An antibody Fv against a MoaD/ThiS family protein from Nitrospira

The target was a MoaD/ThiS family protein, or possibly one domain of it, from an unclassified Nitrospira. Its site combined exposed hydrophobic side chains on strands with polar loops and scattered charges. Every structure here was predicted, and every effect came from comparing predictions rather than from measurement.

Target sequence: MTPHLHAARIGDVADFREDDAVTIEVPSMLRQYSKGASKLYLAAVSVGDALGQLEASHPLLYRSVCDESGAVRRHVNVFVNTSNIRDLQALDTPLAPGDTMMIIHAVSGG

Starting Fv: VH: EVQLQQSGAEVVRSGASVKLSCTASGFSLNDVMLHWVKQRPEKGLEWIGWILSNGFTNYVPKFQGKATMTADTSSNTAYLQLSSLTSEDTAVYYCNAEMRYRNGIEEYWGQGTLVTVSA VL: DIVMTQSQKFMSTSVGDRVSITCKASQNIDKNLAWYQQKPGQSPKLMIYSASRRYTGVPDRFTGSGSGTDFTLTISNMQSEDLADYFCQQSDIDLVTFGAGTKLELK

Folding the sequences together gives this model.
């Protein structure tokens, strides 16, 4: 059992942020497709749900992450907190309020 | 016990290369974003970049070509190689592991490795 | 680039004092700010993350506040073990930037 499962207790911390959303962290090279925003906030229940919402709201960001079949591109990684979804349930990976979904490109160098 | 153990101090000649190590115990490098940070007494803390266990890296531009980060998941060890050393590379180098959870984070710092570059 | 400015390099204080250390970001970073403590010969130690969340094991006399560009670390009832360098840090998946630090000293 890793400590992260026990650290997810809601309501135990006095400074718990009032945020009913999943936070999507957008890398700088894709921020032209998020209107400059480094973070987007979605009410999503899975990674696939979040990406589907992005397809509607930010289609160029979506196309940068997913190919025409809806799969995450080979050189793009999506993390929920610090776990790669390829090591989880892929697009079926659950999301809940307080989770962070990071979009990371396969690029050496910054 | 959870920790990051870094390799020992190095004294190396100008122009040479050095490879520093950072071994995790109590957790897997697969579960973290692993950062490297340079510290000189008068220049403060400078972030070098991060590495993920699948080999993805991100470097601050000034360290591209200077620093090369790698990871070996079988030994649970991350490496920082510094090339073409100059006196500006004399510093303490830290590794830092960042884990994010729903509603929280954990992070661990290595003890630091002093690199001294001699003429 | 995001520049983190700590305008005071040194602050003189006494045990029992209330101390406020400030940090200013060159652009809006929301609450993506951490405070670190570092004592001589030691690695940095995380005190506050997300601007105001106390890290595990940090005494409640340490309080972080602010959002956007202006942030403050406050130490109430300063103790001798709190004498250290304090750094602010912003983090972004592409860039991590540290302030230059504020060193707390005894009067």
């Amino acid at each position: 059992m890793t400590p992260h499962l026990h650290a997810a207790r809601i309501g135990d911390v006095a400074d718990f942020r009032e945020d009913d959303a999943v936070t999507i962290e957008v890398p700088s090279m894709l921020r032209q497709y998020s209107k400059g925003a480094s973070k987007l906030y979605l009410a999503a229940v899975s990674v696939g749900d979040a990406l589907g919402q992005l397809e509607a709201s930010h289609p160029l960001l979506y196309r940068s992450v997913c190919d025409e079949s809806g799969a995450v591109r080979r050189h793009v990684n999506v993390f929920v907190n610090t776990s790669n979804i390829r090591d989880l349930q892929a697009l079926d990976t659950p999301l809940a309020p307080g989770d962070t979904m990071m979009i990371i490109h396969a690029v050496s160098g910054g | 016990e959870v920790q990051l153990q870094q390799s020992g101090a190095e004294v190396v000649r100008s122009g040479a290369s050095v490879k520093l190590s950072c071994t995790a115990s109590g957790f897997s490098l697969n579960d973290v974003m692993l950062h490297w940070v340079k510290q000189r007494p008068e220049k403060g803390l400078e972030w070098i970049g991060w590495i993920l266990s699948n080999g993805f890296t991100n470097y601050v531009p000034k360290f591209q070509g200077k620093a090369t980060m790698t990871a070996d998941t079988s030994s649970n060890t991350a490496y920082l190689q510094l090339s073409s050393l100059t006196s500006e590379d004399t510093a303490v180098y830290y590794c830092n592991a960042e884990m994010r959870y729903r509603n929280g984070i954990e992070e661990y710092w290595g003890q630091g490795t002093l690199v001294t570059v001699s003429a | 680039d995001i520049v983190m400015t700590q305008s005071q390099k040194f602050m003189s204080t006494s045990v029992g004092d209330r101390v406020s250390i400030t940090c200013k970001a060159s652009q809006n970073i929301d609450k993506n700010l951490a405070w670190y403590q570092q004592k001589p010969g030691q690695s940095p130690k995380l005190m506050i993350y997300s601007a105001s969340r106390r890290y595990t094991g940090v005494p409640d006399r340490f309080t972080g506040s602010g959002s956007g560009t202006d942030f403050t670390l406050t130490i109430s009832n300063m103790q001798s073990e709190d004498l250290a360098d304090y750094f602010c840090q912003q983090s972004d998946i592409d860039l991590v930037t540290f302030g230059a630090g504020t060193k707390l000293e005894l009067k």

Numbering ran sequentially along each chain. Binder residues are marked HC or LC, for heavy or light chain, and unmarked residues are the target's.

At the start, HC Met33, Trp50 and Leu52 covered the hydrophobic patch of Phe79, Met102 and Ile104. HC CDR3 paired arginines with Glu25 and Asp99, while LC CDR3 paired aspartates with Arg31. Each variant was compared with the parent, the best design up to then.

The first variant combined HC S53Q and HC Y101R. The serine had no steady contact, and the tyrosine only grazed Asn81. The modelled interaction got stronger, and this became the parent. HC Gln53 hydrogen-bonded to Asp87, HC Arg101 brushed Asn81 and Gly98, and HC Phe56 gained contact with Phe79. Glutamine's longer reach may have helped, though neither mutation was tried alone.

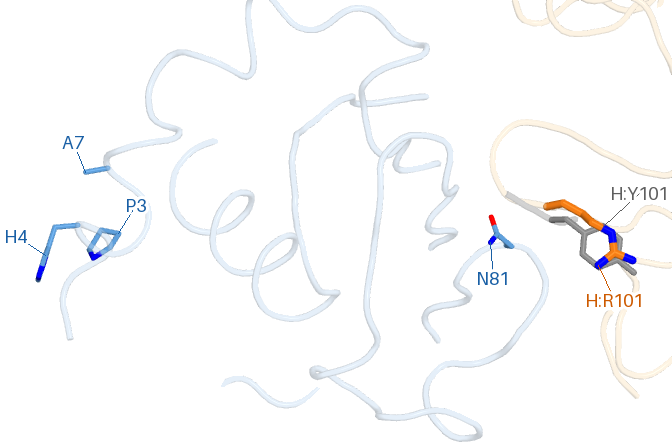
HC Y101R with Asn81, Pro3, His4 and Ala7, showing the old side chain in gray, the new in orange and the target's residues in blue. In every panel, a dashed line is a polar contact in that particular model; the text counts only contacts that most of the models share.

Next came HC R100T with LC D94T. The arginine formed a salt bridge with Glu25 and lay against Asn81, Thr82 and Met102; the aspartate touched Pro27 and hydrogen-bonded to Ser28. The modelled interaction became much weaker. No reliable pose emerged, perhaps because two anchors had gone at once.

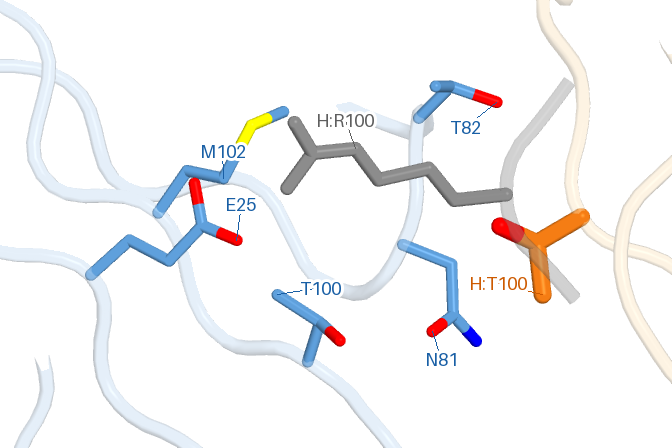
HC R100T laid onto the parent's pose, with Glu25, Asn81, Thr82 and Met102.

The third variant carried HC R102K and LC I93P. That arginine rested on Ala96 and Gly98 and paired with Asp99, while the isoleucine covered Glu25, Pro27 and Met102. The result was a far weaker modelled interaction. In a shifted pose, the lysine kept only Gly98, and the proline met Met102 and Ile104. Proline's constrained backbone may have reshaped LC CDR3.

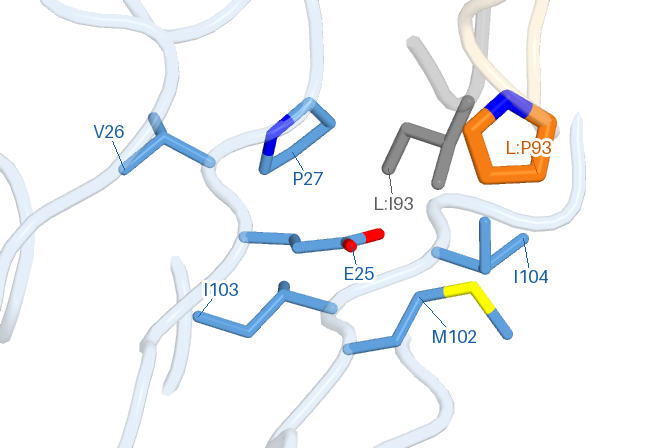
LC I93P with Glu25, Pro27, Met102 and Ile104.

HC L52T and HC R100M replaced the leucine lying on Phe79 and the arginine paired with Glu25. The modelled interaction weakened sharply, and the binder could not be placed with confidence. Methionine offers length without charge, and threonine less hydrophobic surface than leucine; either loss could have mattered.

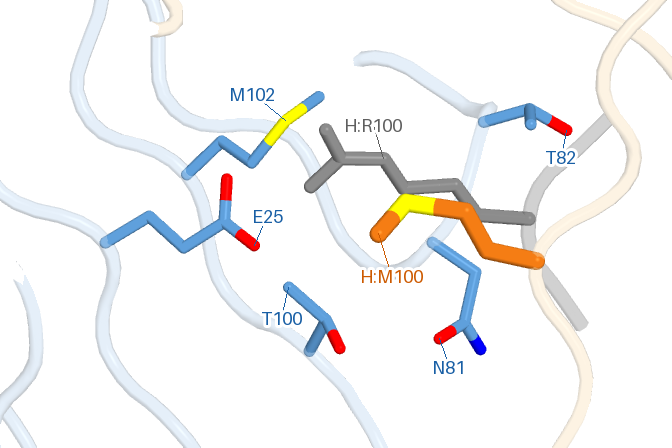
HC R100M with Glu25, Asn81, Thr82 and Met102.

In the fifth variant, HC N54A changed a residue with no steady contact, and LC N32D changed one that hydrogen-bonded to Lys39. The modelled interaction strengthened, so both mutations were carried forward. LC Asp32 formed a salt bridge with Lys39, the alanine made no lasting contact, and HC Gln53 added a hydrogen bond to Asn84. Adding a complementary charge without changing size was the likeliest explanation, although the pairing left that unproven.

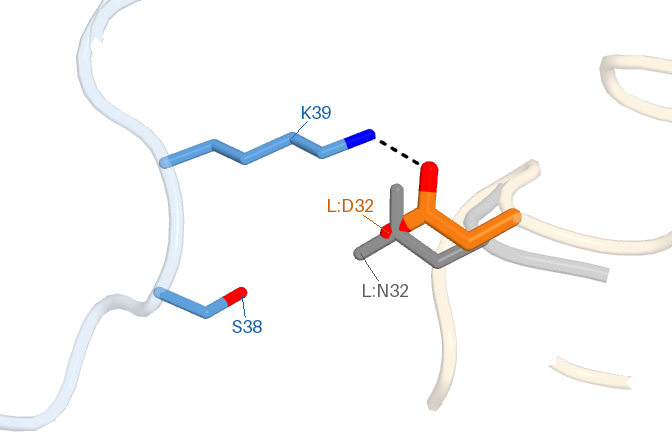
LC N32D with Ser38 and Lys39.

HC R100V and LC D32E then altered the partners of Glu25 and Lys39. This left the modelled interaction much weaker. The glutamate still paired with Lys39, but the valine kept only Asn81 and Thr82, and HC Gln53 lost its bonds to Asn84 and Asp87. Suspicion fell mainly on the missing Glu25 salt bridge.

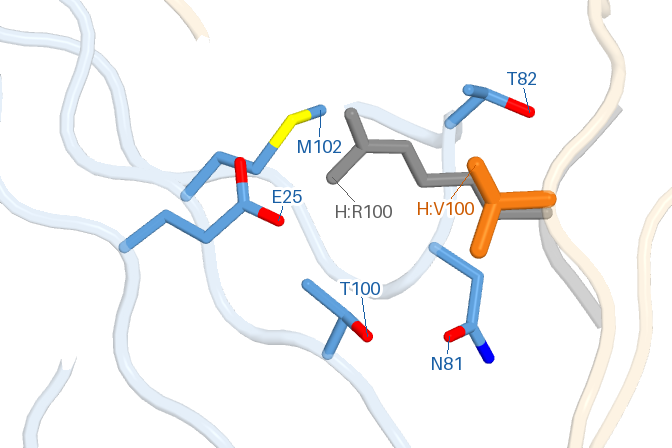
HC R100V with Glu25, Asn81, Thr82 and Met102.

The seventh variant, HC R100W with HC R102V, exchanged the arginines that bridged to Glu25 and Asp99. The modelled interaction was far weaker, with no trustworthy pose. Hydrophobic side chains, large or small, were presumably poor partners for these two carboxylates.

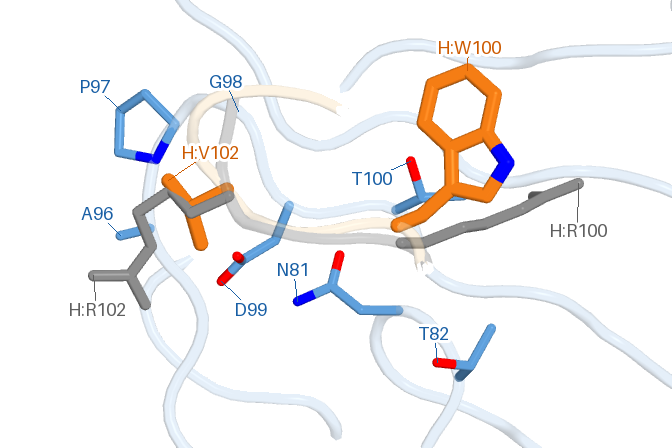
HC R100W and R102V laid onto the parent's pose, with Asn81, Thr82, Gly98 and Asp99.

HC V32L, at a residue just grazing Thr82, was paired with HC R100T, at the partner of Glu25. A large weakening of the modelled interaction followed. The leucine still only grazed Thr82, and the threonine merely brushed Asn81, Thr82 and Thr100. With little changed at HC position 32, the loss of arginine's reach and charge seemed the likelier cause.

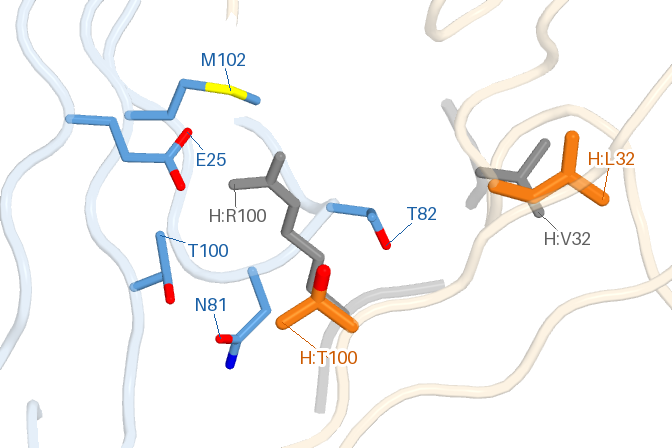
HC R100T and V32L with Glu25, Asn81, Thr82 and Met102.

The ninth variant joined LC I93P and LC D94S. The isoleucine sat on Pro27, and the aspartate bonded to Ser28, including its backbone, and paired with Arg31. The modelled interaction grew much weaker. The pose moved, the proline again met Met102 and Ile104, and the serine only skimmed Pro27 and Ile104. A lone hydroxyl probably could not replace a carboxylate holding two residues, and the proline may have added to the cost.

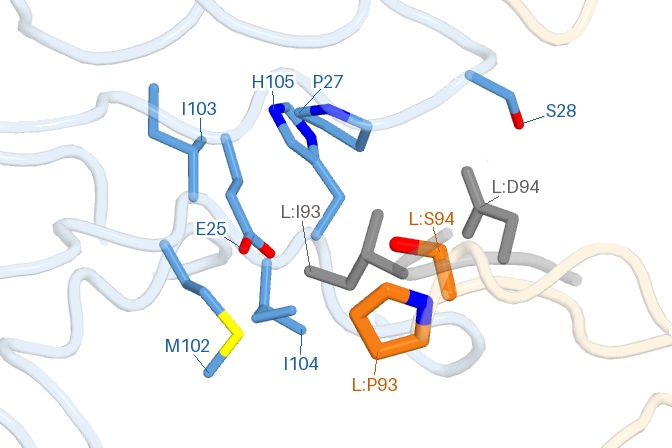
LC I93P and D94S with Pro27, Ser28, Met102 and Ile104.

HC D31S and HC L52N changed an aspartate whose backbone bonded to Thr82 and a leucine covering Phe79 and Ile104. Here the modelled interaction weakened greatly. The serine preserved the backbone bond, but the asparagine hardly reached Phe79. A polar amide was probably a poor cover for the hydrophobic patch.

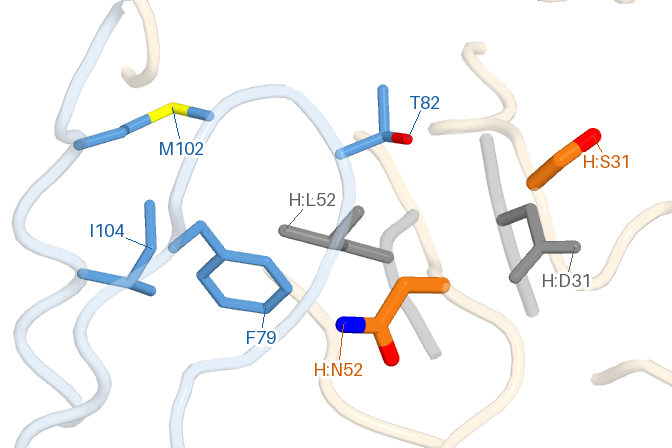
HC L52N and D31S with Phe79, Thr82, Met102 and Ile104.

HC L52Y, at that same leucine, came with LC D94G, at the aspartate holding Ser28 and Arg31. The outcome was a much weaker modelled interaction. Tyrosine kept Phe79 but not Ile104, and glycine made no steady contact. Losing the carboxylate plausibly hurt, so the ring's own effect remained unclear.

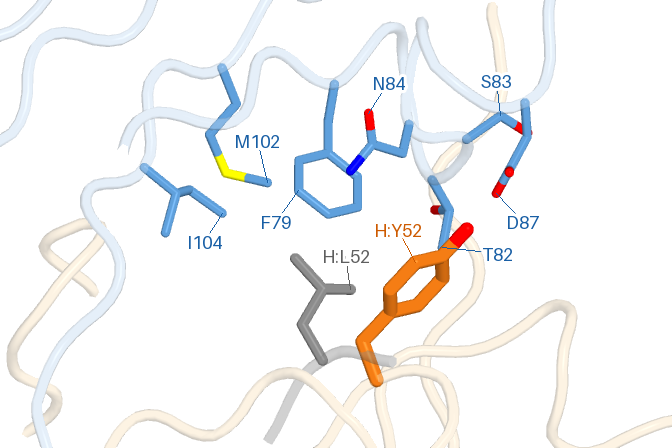
HC L52Y with Phe79, Thr82, Met102 and Ile104.

The twelfth variant combined HC E98V, where glutamate lightly touched Thr82, with LC D94N, again at the partner of Ser28 and Arg31. The modelled interaction came out far weaker. The binder shifted, the valine had no steady contact, and the asparagine only brushed Pro27 and Ile104, although LC Asp32 picked up Arg31. Since asparagine resembles aspartate in shape, charge seemed important here, though the valine may have contributed.

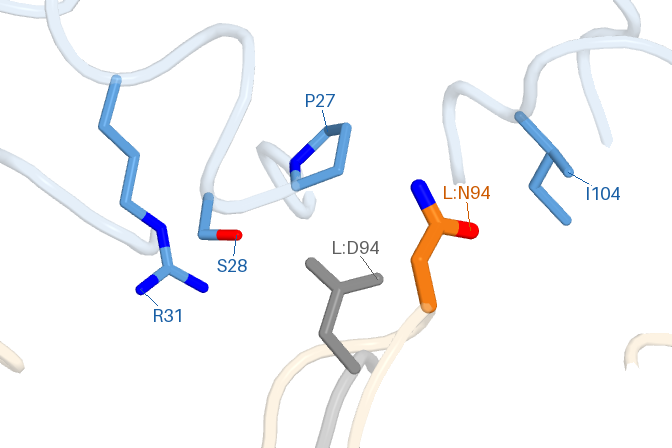
LC D94N with Pro27, Ser28, Arg31 and Ile104.

HC R102K, at the arginine paired with Asp99, was then combined with LC L95D, at a leucine without steady target contact. The modelled interaction got weaker. The lysine only skimmed the stretch from Ala96 to Asp99, and the aspartate found no partner. The salt bridge had gone without replacement, but the new LC charge might also have unsettled its own loop.

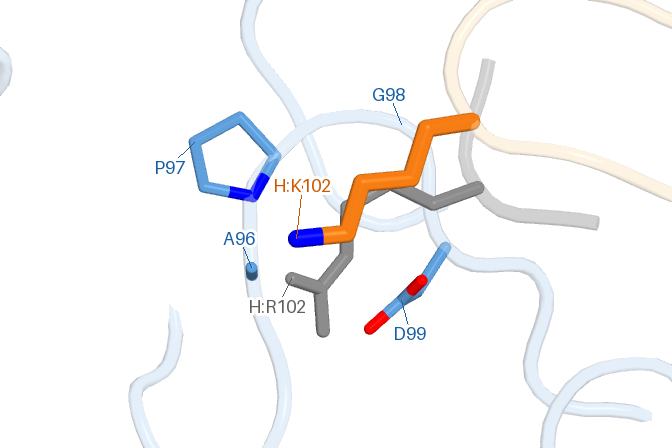
HC R102K with Ala96, Pro97, Gly98 and Asp99.

In the fourteenth variant, HC L52R and HC R100V replaced the leucine on Phe79 and Ile104 and the arginine on Glu25. The modelled interaction weakened by a wide margin. HC Arg52 kept Phe79 and bonded to the backbone of Thr82, while the valine held only Asn81. A positive charge at this new position apparently could not stand in for the one facing Glu25.

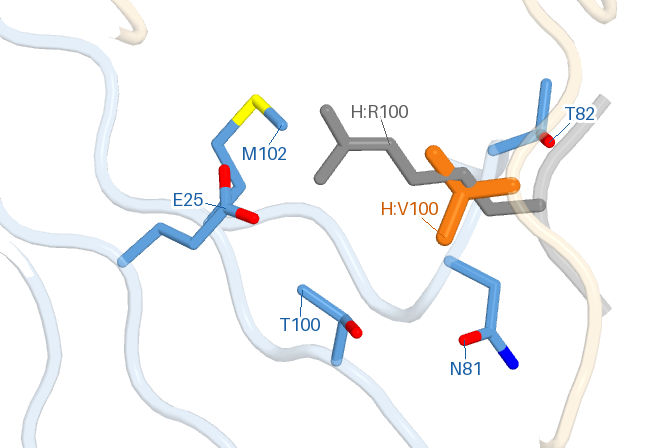
HC R100V with Glu25, Asn81, Thr82 and Met102.

HC L52R was also paired with HC N30Q, whose asparagine just touched Thr82. The modelled interaction was weaker than the parent's. The glutamine stayed marginal, and the arginine kept Phe79 and bonded to the backbone of Asn81 but missed Ile104. That trade seemed unfavorable, though the milder loss suggested that HC R100V had added to the previous variant's cost.

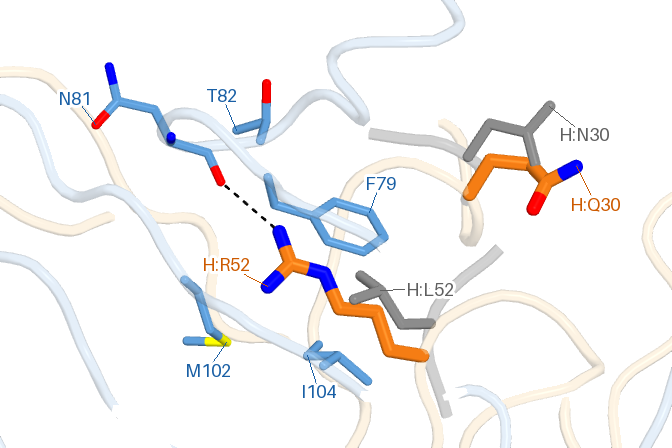
HC L52R and N30Q with Phe79, Asn81, Thr82 and Ile104.

The sixteenth variant brought together HC M99T and HC R102K. The methionine grazed Thr82, and the arginine lay along Ala96 and Gly98 and paired with Asp99. The modelled interaction became stronger, making this the parent. In a shifted pose, the threonine had no steady contact, while the lysine lay on Gly98 and Thr100 and made a backbone-to-backbone bond with Gly98, despite nearing the like charge of Lys39. HC Asn30, Leu52 and Gln53 gained contacts with Thr82. Because HC R102K had also appeared in two weaker variants, the gain probably reflected a reseating of the loop in this combination rather than lysine itself.

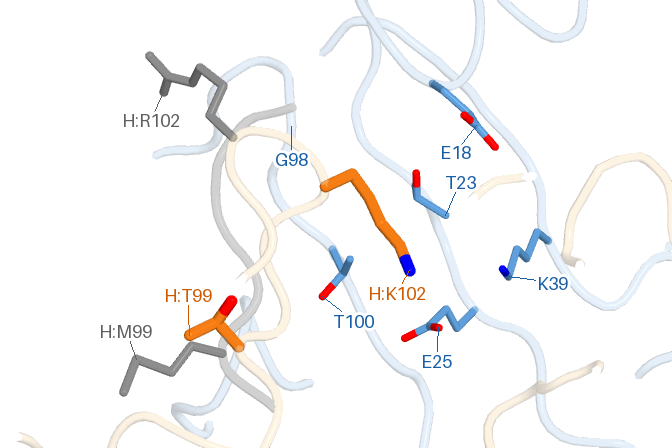
HC R102K and M99T, with the old binder laid onto the new pose, among Glu25, Lys39, Gly98 and Thr100.

HC W50F and HC L52F changed the tryptophan on Ile104 and the leucine now on Phe79 and Thr82. The modelled interaction became far weaker. Both rings kept those contacts and added Met102, but the pose moved, and HC Arg101 and HC Asn103 lost their bonds to the backbone of Pro97. The local contacts did not explain the loss; the reshaped surface may have displaced HC CDR3.

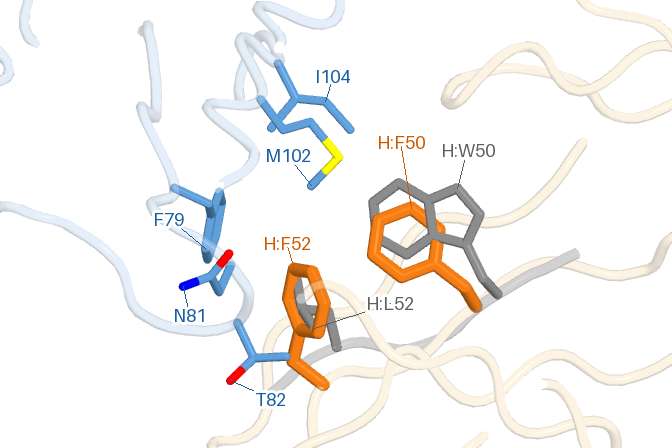
HC L52F and W50F with Phe79, Thr82, Met102 and Ile104.

The best design overall was the sixteenth variant, carrying HC S53Q, N54A, M99T, Y101R and R102K with LC N32D. Its pose was confidently predicted, and its modelled interaction was far stronger than at the start.

Final Fv: VH: EVQLQQSGAEVVRSGASVKLSCTASGFSLNDVMLHWVKQRPEKGLEWIGWILQAGFTNYVPKFQGKATMTADTSSNTAYLQLSSLTSEDTAVYYCNAETRRKNGIEEYWGQGTLVTVSA VL: DIVMTQSQKFMSTSVGDRVSITCKASQNIDKDLAWYQQKPGQSPKLMIYSASRRYTGVPDRFTGSGSGTDFTLTISNMQSEDLADYFCQQSDIDLVTFGAGTKLELK

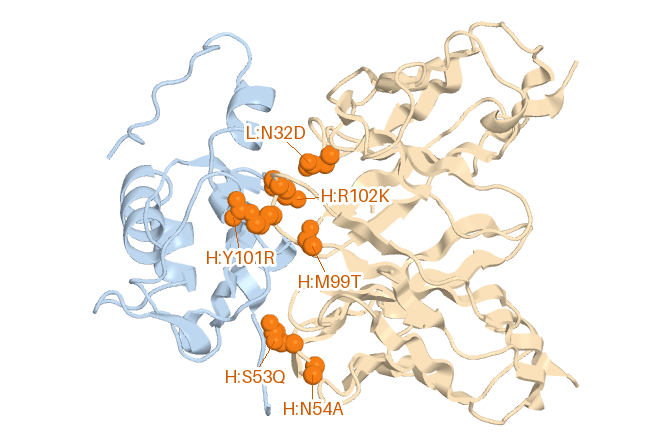
The final complex, with the target in pale blue, the binder in pale orange and the side chains that differ from the start as orange spheres.

The predictions favored a hydrophobic center surrounded by matched charges. HC Met33, Trp50, Leu52 and Phe56 covered Phe79, Met102 and Ile104, with LC Ile93 on Pro27. Glu25 called for the long, positive HC Arg100, Ser28 and Arg31 for the carboxylate of LC Asp94, supported by LC Asp92, and Lys39 for an acid such as LC Asp32. In the final pose, HC Arg101 had taken over Asp99, LC Arg53 paired with Asp19, and HC Gln53 and HC CDR3 hydrogen-bonded to the backbone at Thr82, Pro97 and Gly98.

The predictions disfavored removing the charge at HC 100 or LC 94, placing proline at LC 93, and replacing HC Leu52 with polar, charged or aromatic side chains. Since mutations always came in pairs, these repeated patterns were a better guide than any one variant.